# Designing a minibinder for a protein tyrosine phosphatase

The target is a protein tyrosine phosphatase from Intrasporangiaceae, or possibly one domain of it. The binding site combines an arginine-rich helical surface with a loop rich in proline.

Target sequence: MTQDGSTAGAGQVLVVCTGNVCRSPYMERRLAQALDGSGVIVASAGTGALVGQPIDPDSASLLSSVGARTDNYVARQVTPQIIGEADLVLAAARSHRGEIVQMYPKALRFAFTWGDFADLVADLHPAGIGLPEAGESWVAHVASVAASRRGTVPPRPKKESDIIDPYRQDSQVFEAMAEAIENDLPAIVNILTPPLRG

Starting binder: QDAEEILKNFEELRKFKTMDEREDFLIEILEEEGKSEEIIAEVRRKFEKIKPLDYDDDDQVFVAEELLLLGRLNQ

In silico complex, binder last:
């Protein structure tokens, strides 16, 4: 999969939550929307997925309100093969990251939470982190840079890093979920957008 | 190989009650692996910056895991 990213595109991001119907679909579709045209592929999966289900109606409504796509979506269970195809994994919560690395230990090098990753890359600019080596995708390069920065900034508290799970909750909880995702999205989009004049 | 060993180290970090114990464990690991004095000193400096922060138990474990990764995986 990284071979495909090195020849045709900028790499692949996998976003992960539990059910793959509320948080990770919102993360996936918003990130894909913001990176449209970049060549970056964004996909999602769940650690305990509601396999076969569409995006939760409340998450879908929030996505539609900002023009993101909600169609052609089927919740799926995360597997070692799915993890191994990704250049970067962004989990909704630290517990999800923990599950990912237990399932696929090599992901220690490229798996983060959404919020922790945002903190690691917040002050970076694509033009300032060099270019990928031959055969390395942009996303894989960014993941490597983020990994090298672990421990350089004190992590935010877990309660500020973890995205609230809105499943079967009121619309206000879904709005809190979306706000948390949106607050960190600009830093993530900035660094994942490959430089045009590299 | 290294990734599986690191996951075992993560499990040990959860057993300790204090950040001083976690620091001692990490330093022992880095010494056993032959890491340079410069890397070990950097890990100690990071612990000194982290210890006064008001982290709960889960956050302390997470921070220790991140510093283990710094010492073992980054250069």
């Amino acid at each position: 999969m990284t071979q495909d990213g090195s020849t045709a595109g900028a790499g692949q991001v996998l976003v992960v939550c539990t059910g793959n119907v509320c948080r990770s679909p919102y993360m996936e579709r918003r990130l894909a929307q913001a990176l449209d045209g970049s060549g970056v592929i964004v996909a999602s999966a769940g650690t305990g997925a509601l396999v076969g289900q569409p995006i939760d109606p409340d998450s879908a409504s929030l996505l539609s309100s900002v023009g993101a796509r909600t169609d052609n979506y089927v919740a799926r269970q995360v597997t070692p093969q799915i993890i191994g195809e990704a250049d970067l994994v962004l989990a909704a919560a630290r517990s999800h990251r923990g599950e990912i690395v237990q399932m696929y230990p090599k992901a220690l090098r490229f798996a983060f939470t959404w919020g922790d990753f945002a903190d690691l890359v917040a002050d970076l600019h694509p033009a300032g982190i060099g270019l990928p080596e031959a055969g390395e995708s942009w996303v894989a390069h960014v993941a490597s840079v983020a990994a090298s920065r672990r421990g350089t900034v004190p992590p935010r508290p877990k309660k500020e890093s973890d995205i609230i799970d809105p499943y079967r909750q009121d619309s206000q909880v879904f709005e809190a979920m979306a706000e948390a995702i949106e607050n960190d999205l600009p830093a993530i989009v900035n660094i994942l957008t490959p430089p045009l004049r590299g | 190989q290294d990734a599986e060993e690191i996951l075992k180290n993560f499990e040990e970090l959860r057993k300790f009650k204090t950040m001083d114990e976690r620091e001692d464990f990490l330093i022992e690991i880095l010494e056993e692996e032959g890491k340079s004095e410069e890397i070990i000193a950097e890990v100690r400096r990071k612990f000194e910056k982290i210890k006064p922060l008001d982290y709960d138990d889960d956050d302390q474990v997470f921070v220790a895991e991140e510093l283990l990764l710094l010492g073992r995986l980054n250069q």

All structures and outcomes here are computed predictions, and none has been measured in an experiment.

The binder has 75 residues, so every residue numbered 94 or higher belongs to the target. At the start, binder helix 1 lies against target Pro105 and Leu108, while helix 4 faces Arg94, Arg97 and the loop from Arg150 to Pro157. Each design adds mutations to the working design, the best so far, and replaces it only if predicted to bind better.

1. Binder Asp59 forms a salt bridge with Arg94, touches Pro157 and hydrogen-bonds to the Lys158 backbone, while Phe62 rests against Arg94, Asp116 and Pro155. Should we expect Asp59Leu/Phe62Val to bind less well? Yes, far weaker binding is predicted, with no reliable placement on the target. Leucine cannot make aspartate's polar bonds and valine covers less surface than phenylalanine, so either could contribute.

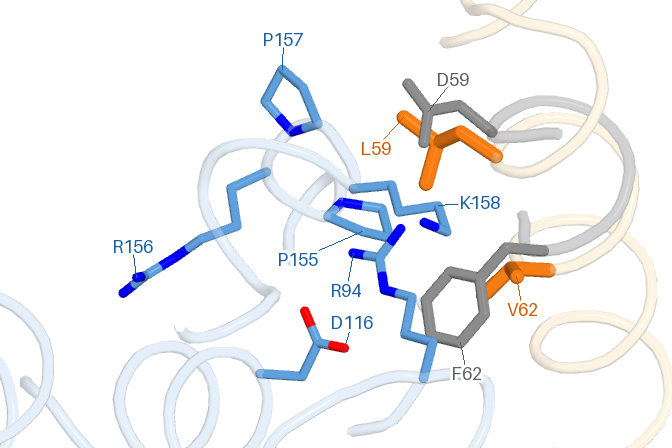
Asp59Leu/Phe62Val overlaid on the earlier pose, with old side chains gray, new ones orange, and target residues including Arg94, Asp116 and Pro155 blue. In every panel, a dashed line is a polar contact in that particular model; the text counts only contacts that most of the models share.

2. On helix 4, Glu66 pairs with Arg97, and both it and Leu69 touch Arg150. Is Glu66Gln/Leu69Tyr a stronger binder or a weaker one? A much weaker one, by prediction. The modelled complex is uncertain, but lost charge and added bulk are both plausible causes.

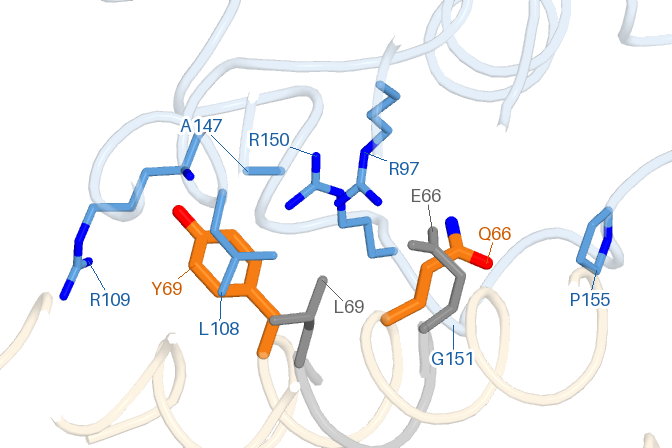
Glu66Gln/Leu69Tyr near target Arg97, Leu108 and Arg150.

3. Phe10Val/Asp59Phe replaces a ring lying against Leu108 and the acid paired with Arg94. Does it help, hurt or do neither? It hurts predicted binding badly, leaving no trustworthy bound structure. Helix 1 may lose packing, while a greasy ring probably suits the polar surroundings of position 59 poorly.

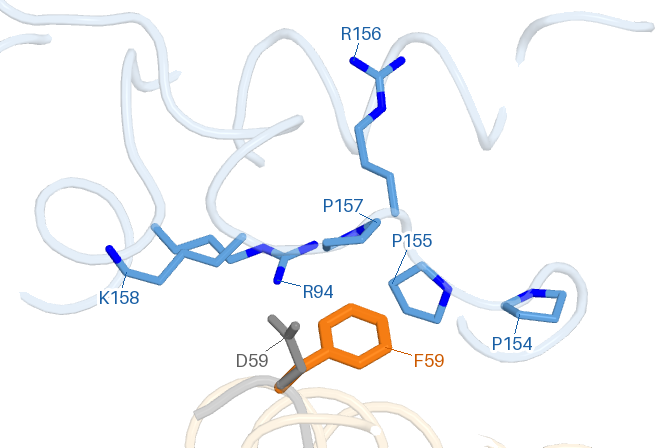
Asp59Phe overlaid on the earlier pose, near target Arg94, Pro157 and Lys158.

4. Leu53, in a binder loop, touches Pro154, and Asp59 links Arg94 with the Lys158 backbone. Does Leu53Tyr/Asp59Asn weaken or strengthen binding? It weakens it in the prediction. Tyr53 still meets Pro154, and Asn59 hydrogen-bonds to Arg94 and the Pro155 backbone, but Tyr55 loses its own bond to that backbone and helix 1 sheds some packing. A neutral amide may be an incomplete substitute for the acid.

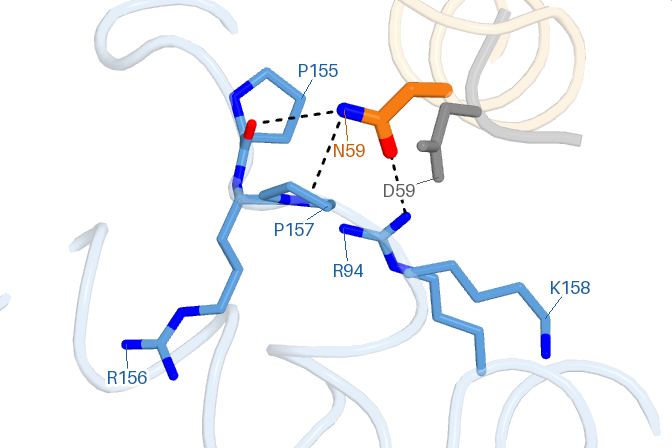
Asp59Asn beside target Arg94, Pro155 and Lys158.

5. Asp58 only grazes Lys158, while Phe62 sits among Arg94, Asp116 and Pro155. Is Asp58Glu/Phe62Trp bad news? No, it is good news for predicted binding, and this becomes the working design. Glu58 now lies against Lys158, and Trp62 trades Asp116 for Arg97. Leu69 and Leu73 also reach Leu108, and Leu70 reaches Arg150. The longer acid may extend contact, and the broad, electron-rich indole likely suits the arginines.

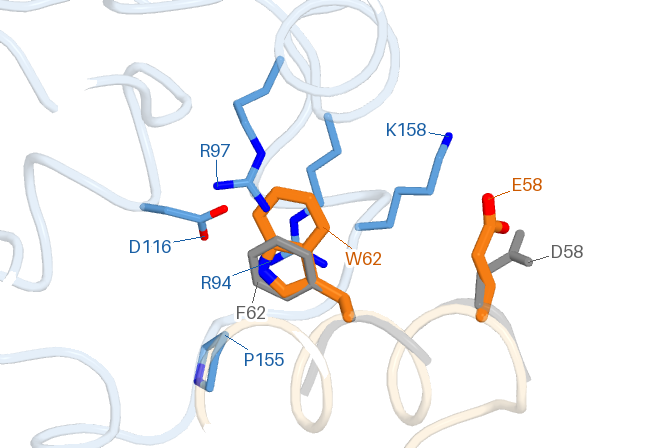
Asp58Glu/Phe62Trp with target Arg94, Arg97, Pro155 and Lys158.

6. Trp62 now contacts Arg94, Arg97 and Pro155, and Leu73 contacts Leu108 and Arg109. What happens with Trp62Arg/Leu73Gln? Predicted binding falls sharply, and no dependable complex emerges. Arg62 would plausibly be repelled by the target's arginines, while glutamine offers Leu108 a less hydrophobic partner.

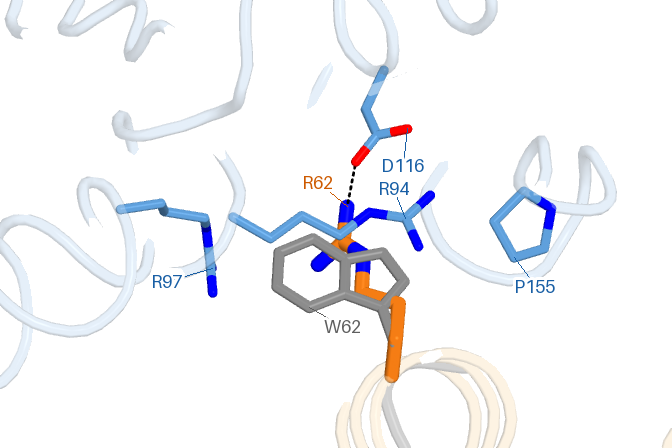
Trp62Arg among target Arg94, Arg97, Asp116 and Pro155.

7. Glu33, on helix 2, has no consistent target contact, whereas Leu69 lies against Leu108 and Arg150. Would Glu33Ala/Leu69Tyr be expected to bind less well? Yes, far less well, and the model cannot place it reliably. Tyrosine may crowd the leucine's site, though an effect of Glu33Ala on the binder's fold cannot be excluded.

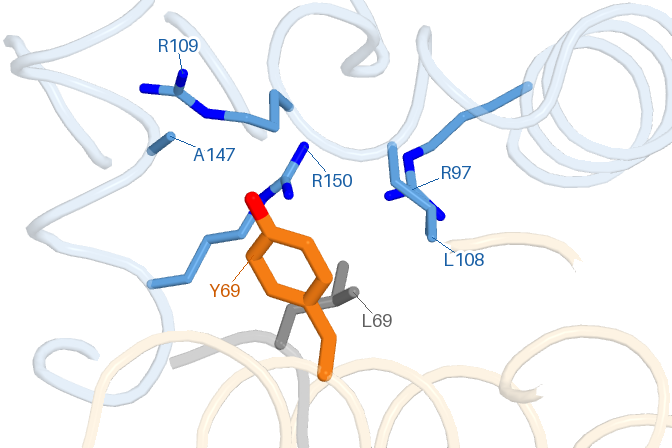
Leu69Tyr near target Leu108, Arg109 and Arg150.

8. Ala3, on helix 1, touches Pro105, and Ile50, on helix 3, just brushes Pro154. Is Ala3Leu/Ile50Phe stronger or weaker? Stronger in the prediction, so both mutations join the working design. Leu3 covers Pro105, Lys106 and Leu108, and Phe50 spreads over Gly151, Val153 and Pro154. Trp62 regains Asp116, although Leu70 slips from Arg150. The larger hydrophobic side chains probably fill unused space, but their separate contributions are unknown.

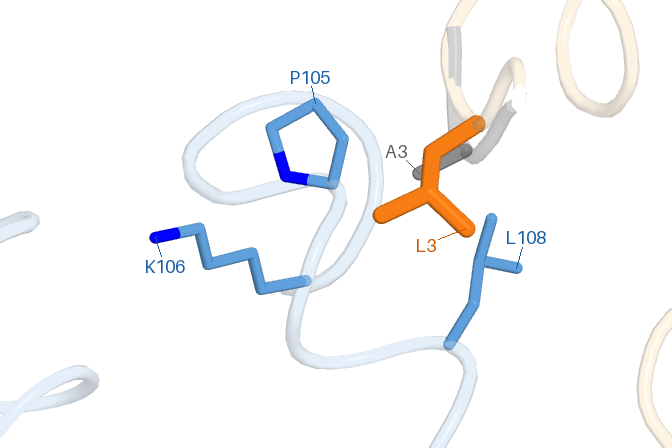
Ala3Leu with target Pro105, Lys106 and Leu108.

9. Leu7 nestles among Val101, Gln102, Pro105 and Leu108, and Leu69 meets Leu108 and Arg150. Is Leu7Ile/Leu69Tyr helpful, harmful or neutral? Very harmful to predicted binding. Ile7 keeps only Val101 and Pro105. Tyr69 retains its packing and adds a hydrogen bond to the Leu108 backbone, but Lys46 loses Gly151 and Trp62 loses Asp116. The new shapes may unsettle the wider fit.

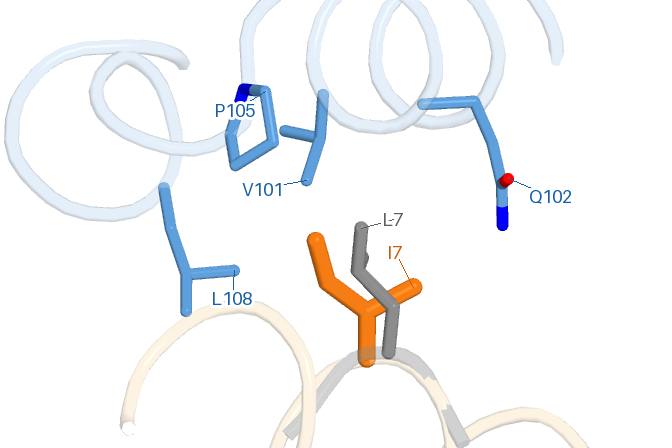
Leu7Ile beside target Val101, Gln102, Pro105 and Leu108.

10. Loop residue Tyr55 leans on Pro155 and hydrogen-bonds to its backbone, while Glu65 pairs with Arg97. Does Tyr55Ser/Glu65Tyr strengthen binding or weaken it? It greatly weakens predicted binding, with no convincing bound arrangement. Serine is probably too short to stand in for tyrosine, and Tyr65 cannot form a salt bridge.

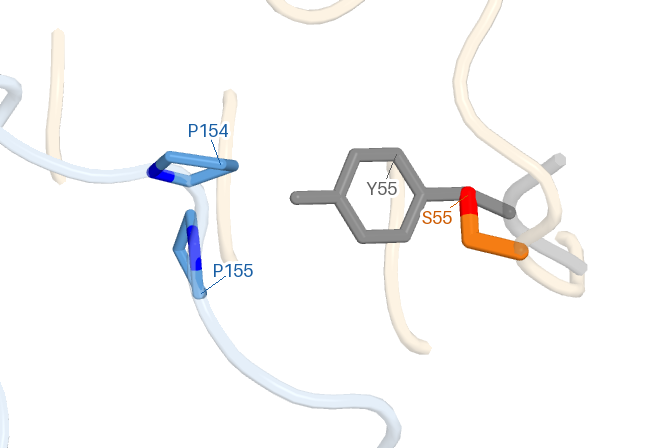
Tyr55Ser overlaid on the earlier pose, near target Pro154 and Pro155.

11. Leu7Ile/Trp62Glu alters the leucine spanning Val101 to Leu108 and the ring touching Arg94, Arg97, Asp116 and Pro155. Is that bad news? Yes, very bad for predicted binding. Ile7 again loses Gln102 and Leu108. Glu62 gains a salt bridge to Arg94 but sits close to Asp116, and Glu65 and Glu66 both lose Arg97. Repulsion between acids and reduced packing likely outweigh the new bridge.

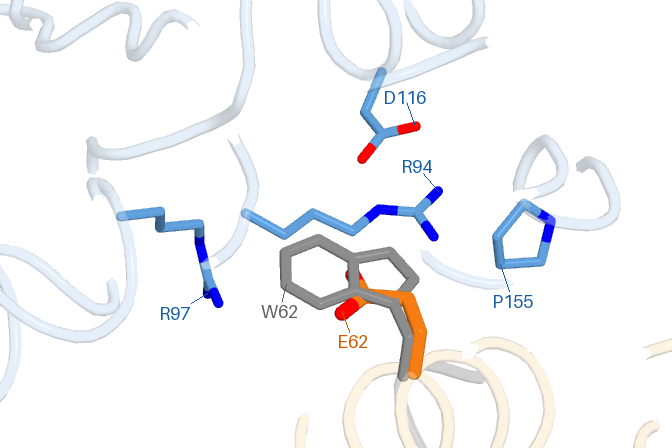
Trp62Glu among target Arg94, Arg97, Asp116 and Pro155.

12. Glu4 scarcely reaches Pro105, and Val63 rests on Pro155. What does Glu4Lys/Val63Ala do to binding? Predicted binding stays about level, and the working design is unchanged. Lys4 remains peripheral, Ala63 still touches Pro155, and other contacts along the target loop reshuffle. Both positions seem to have some tolerance.

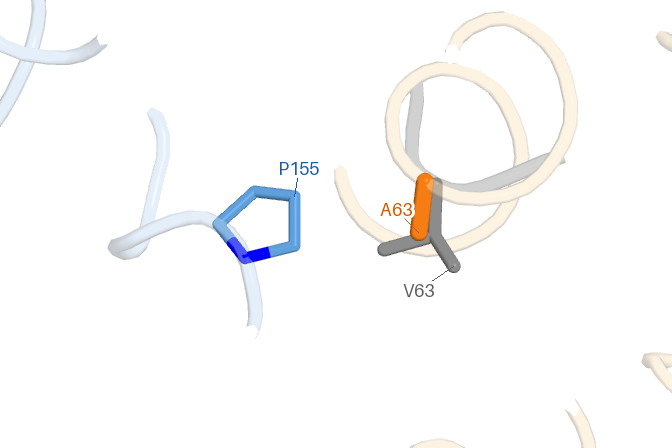
Val63Ala beside target Pro155.

13. Lys49, on helix 3, skims Thr152, while Trp62 lies against Arg94, Arg97, Asp116 and Pro155. Should Lys49Arg/Trp62Glu bind less well? Yes, much weaker binding is expected. Arg49 finds no lasting contact. Glu62 again pairs with Arg94 close to Asp116, and the salt bridges to Arg97 again disappear. Seeing this with a different partner mutation suggests that glutamate is a poor fit at position 62.

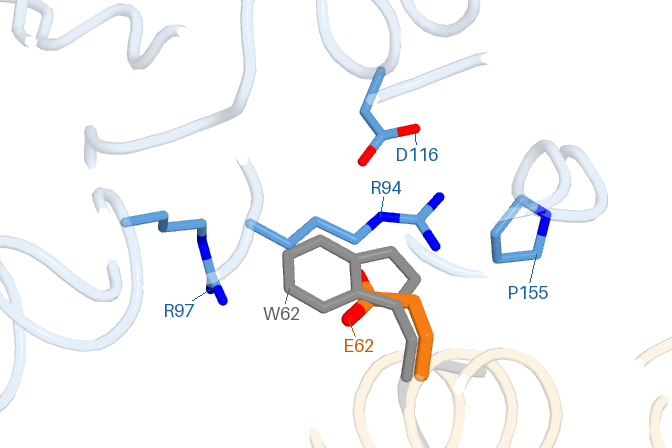
Trp62Glu with target Arg94, Arg97 and Asp116.

14. Phe50 covers Gly151, Val153 and Pro154, and Glu66 bridges Arg97 and Arg150. Does Phe50His/Glu66Gly make a stronger or a weaker binder? A far weaker one in the prediction, with its position unresolved. Histidine is more polar than phenylalanine, and glycine removes the charge and may loosen helix 4, so either could be responsible.

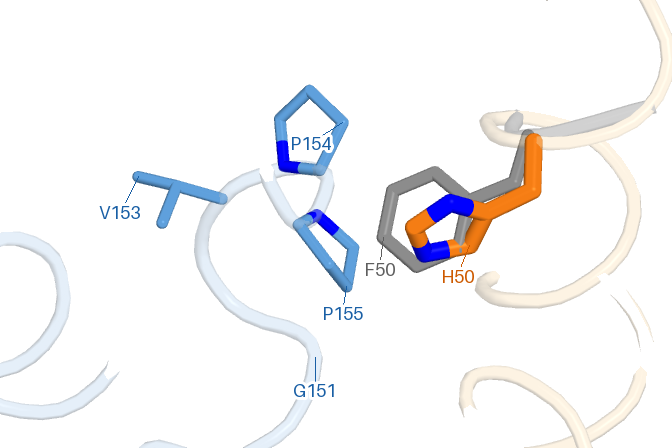
Phe50His overlaid on the earlier pose, near target Gly151, Val153 and Pro154.

15. Leu7 fits against Val101, Gln102, Pro105 and Leu108, whereas Leu70 only grazes Ser148 and Arg150. Does Leu7Phe/Leu70Phe help, hurt or change nothing? It hurts predicted binding. Phe70 settles against Arg150, but Phe7 loses Gln102, Trp62 loses Asp116, Glu65 loses Arg97 and Leu73 loses Leu108. The added rings may nudge helix 4 out of place.

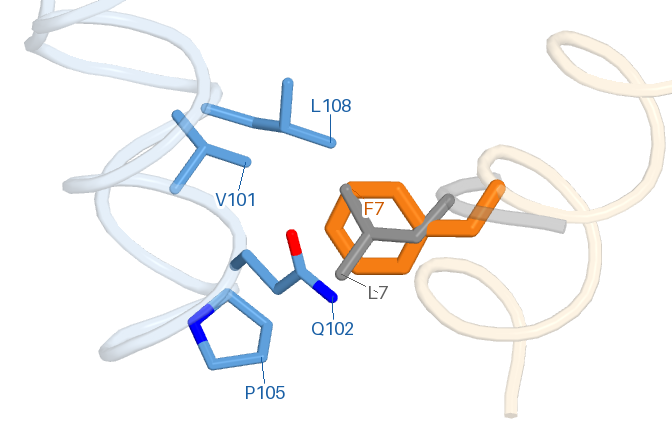
Leu7Phe near target Val101, Gln102, Pro105 and Leu108.

16. At the binder's tip, Gln1 hydrogen-bonds to Arg109, while Leu69 contacts Leu108 and Arg150. Is Gln1Phe/Leu69Tyr bad news? Yes, predicted binding declines. Phe1 rests against Arg109 without the hydrogen bond. Tyr69 bonds to Arg97, Arg150 and the Leu108 backbone, yet Leu7 loses Gln102 and Leu108. Accommodating tyrosine may cost more elsewhere than its new bonds return.

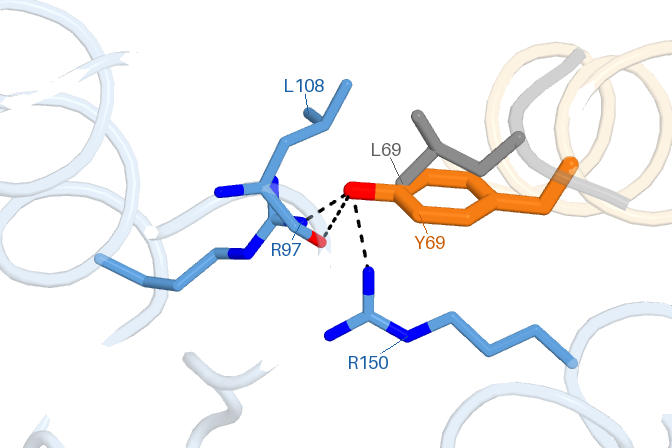
Leu69Tyr with target Arg97, Leu108 and Arg150.

17. Tyr55 and Asn74, both in binder loops, hydrogen-bond to the backbone of Pro155 and Ala147, respectively. What happens with Tyr55Leu/Asn74Thr? Predicted binding drops steeply. Neither new residue keeps a consistent target contact, and Leu7 and Leu73 lose some packing. Leucine lacks tyrosine's hydroxyl, and threonine probably lacks asparagine's reach.

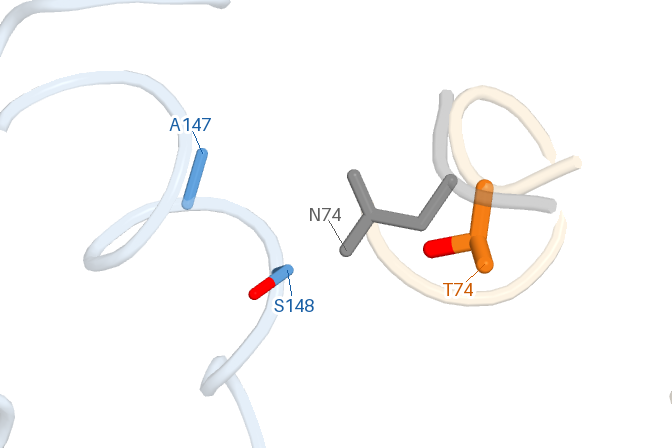
Asn74Thr near target Ala147 and Ser148.

The best design overall is design 8, which carries Ala3Leu/Ile50Phe/Asp58Glu/Phe62Trp and is predicted to bind far better than the starting binder.

Final binder: QDLEEILKNFEELRKFKTMDEREDFLIEILEEEGKSEEIIAEVRRKFEKFKPLDYDDEDQVWVAEELLLLGRLNQ

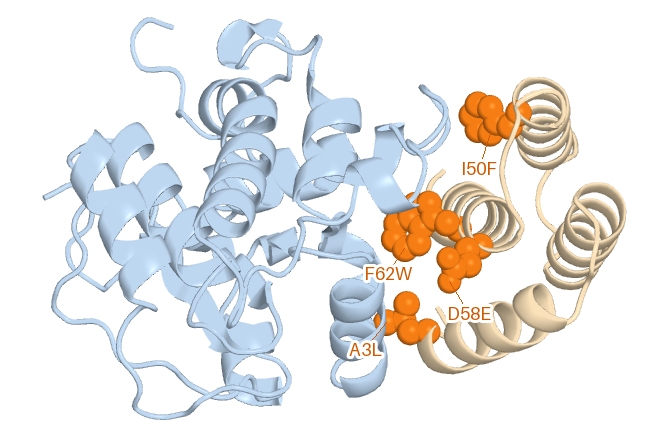
The final complex, with the target pale blue, the binder pale orange and side chains that differ from the start as orange spheres.

Because the mutations come in pairs, what this target wants at any one position is an inference. The predictions favor well-fitted hydrophobic side chains: leucines at binder positions 3, 7, 69 and 73 around target Leu108, and phenylalanine at 50 against the loop. Facing Arg94, Arg97 and Arg150, they favor tryptophan at 62 flanked by acids at 59, 65 and 66, with Glu58 reaching Lys158. They also favor keeping Tyr55 and Asn74 for their bonds to the target backbone, while positions 4 and 63 appear more forgiving.

The predictions argue against removing those acids, putting either charge at 62 or reshaping Leu7. They also disfavor tyrosine at 69, which appears only in designs predicted to be weaker, even when it adds hydrogen bonds.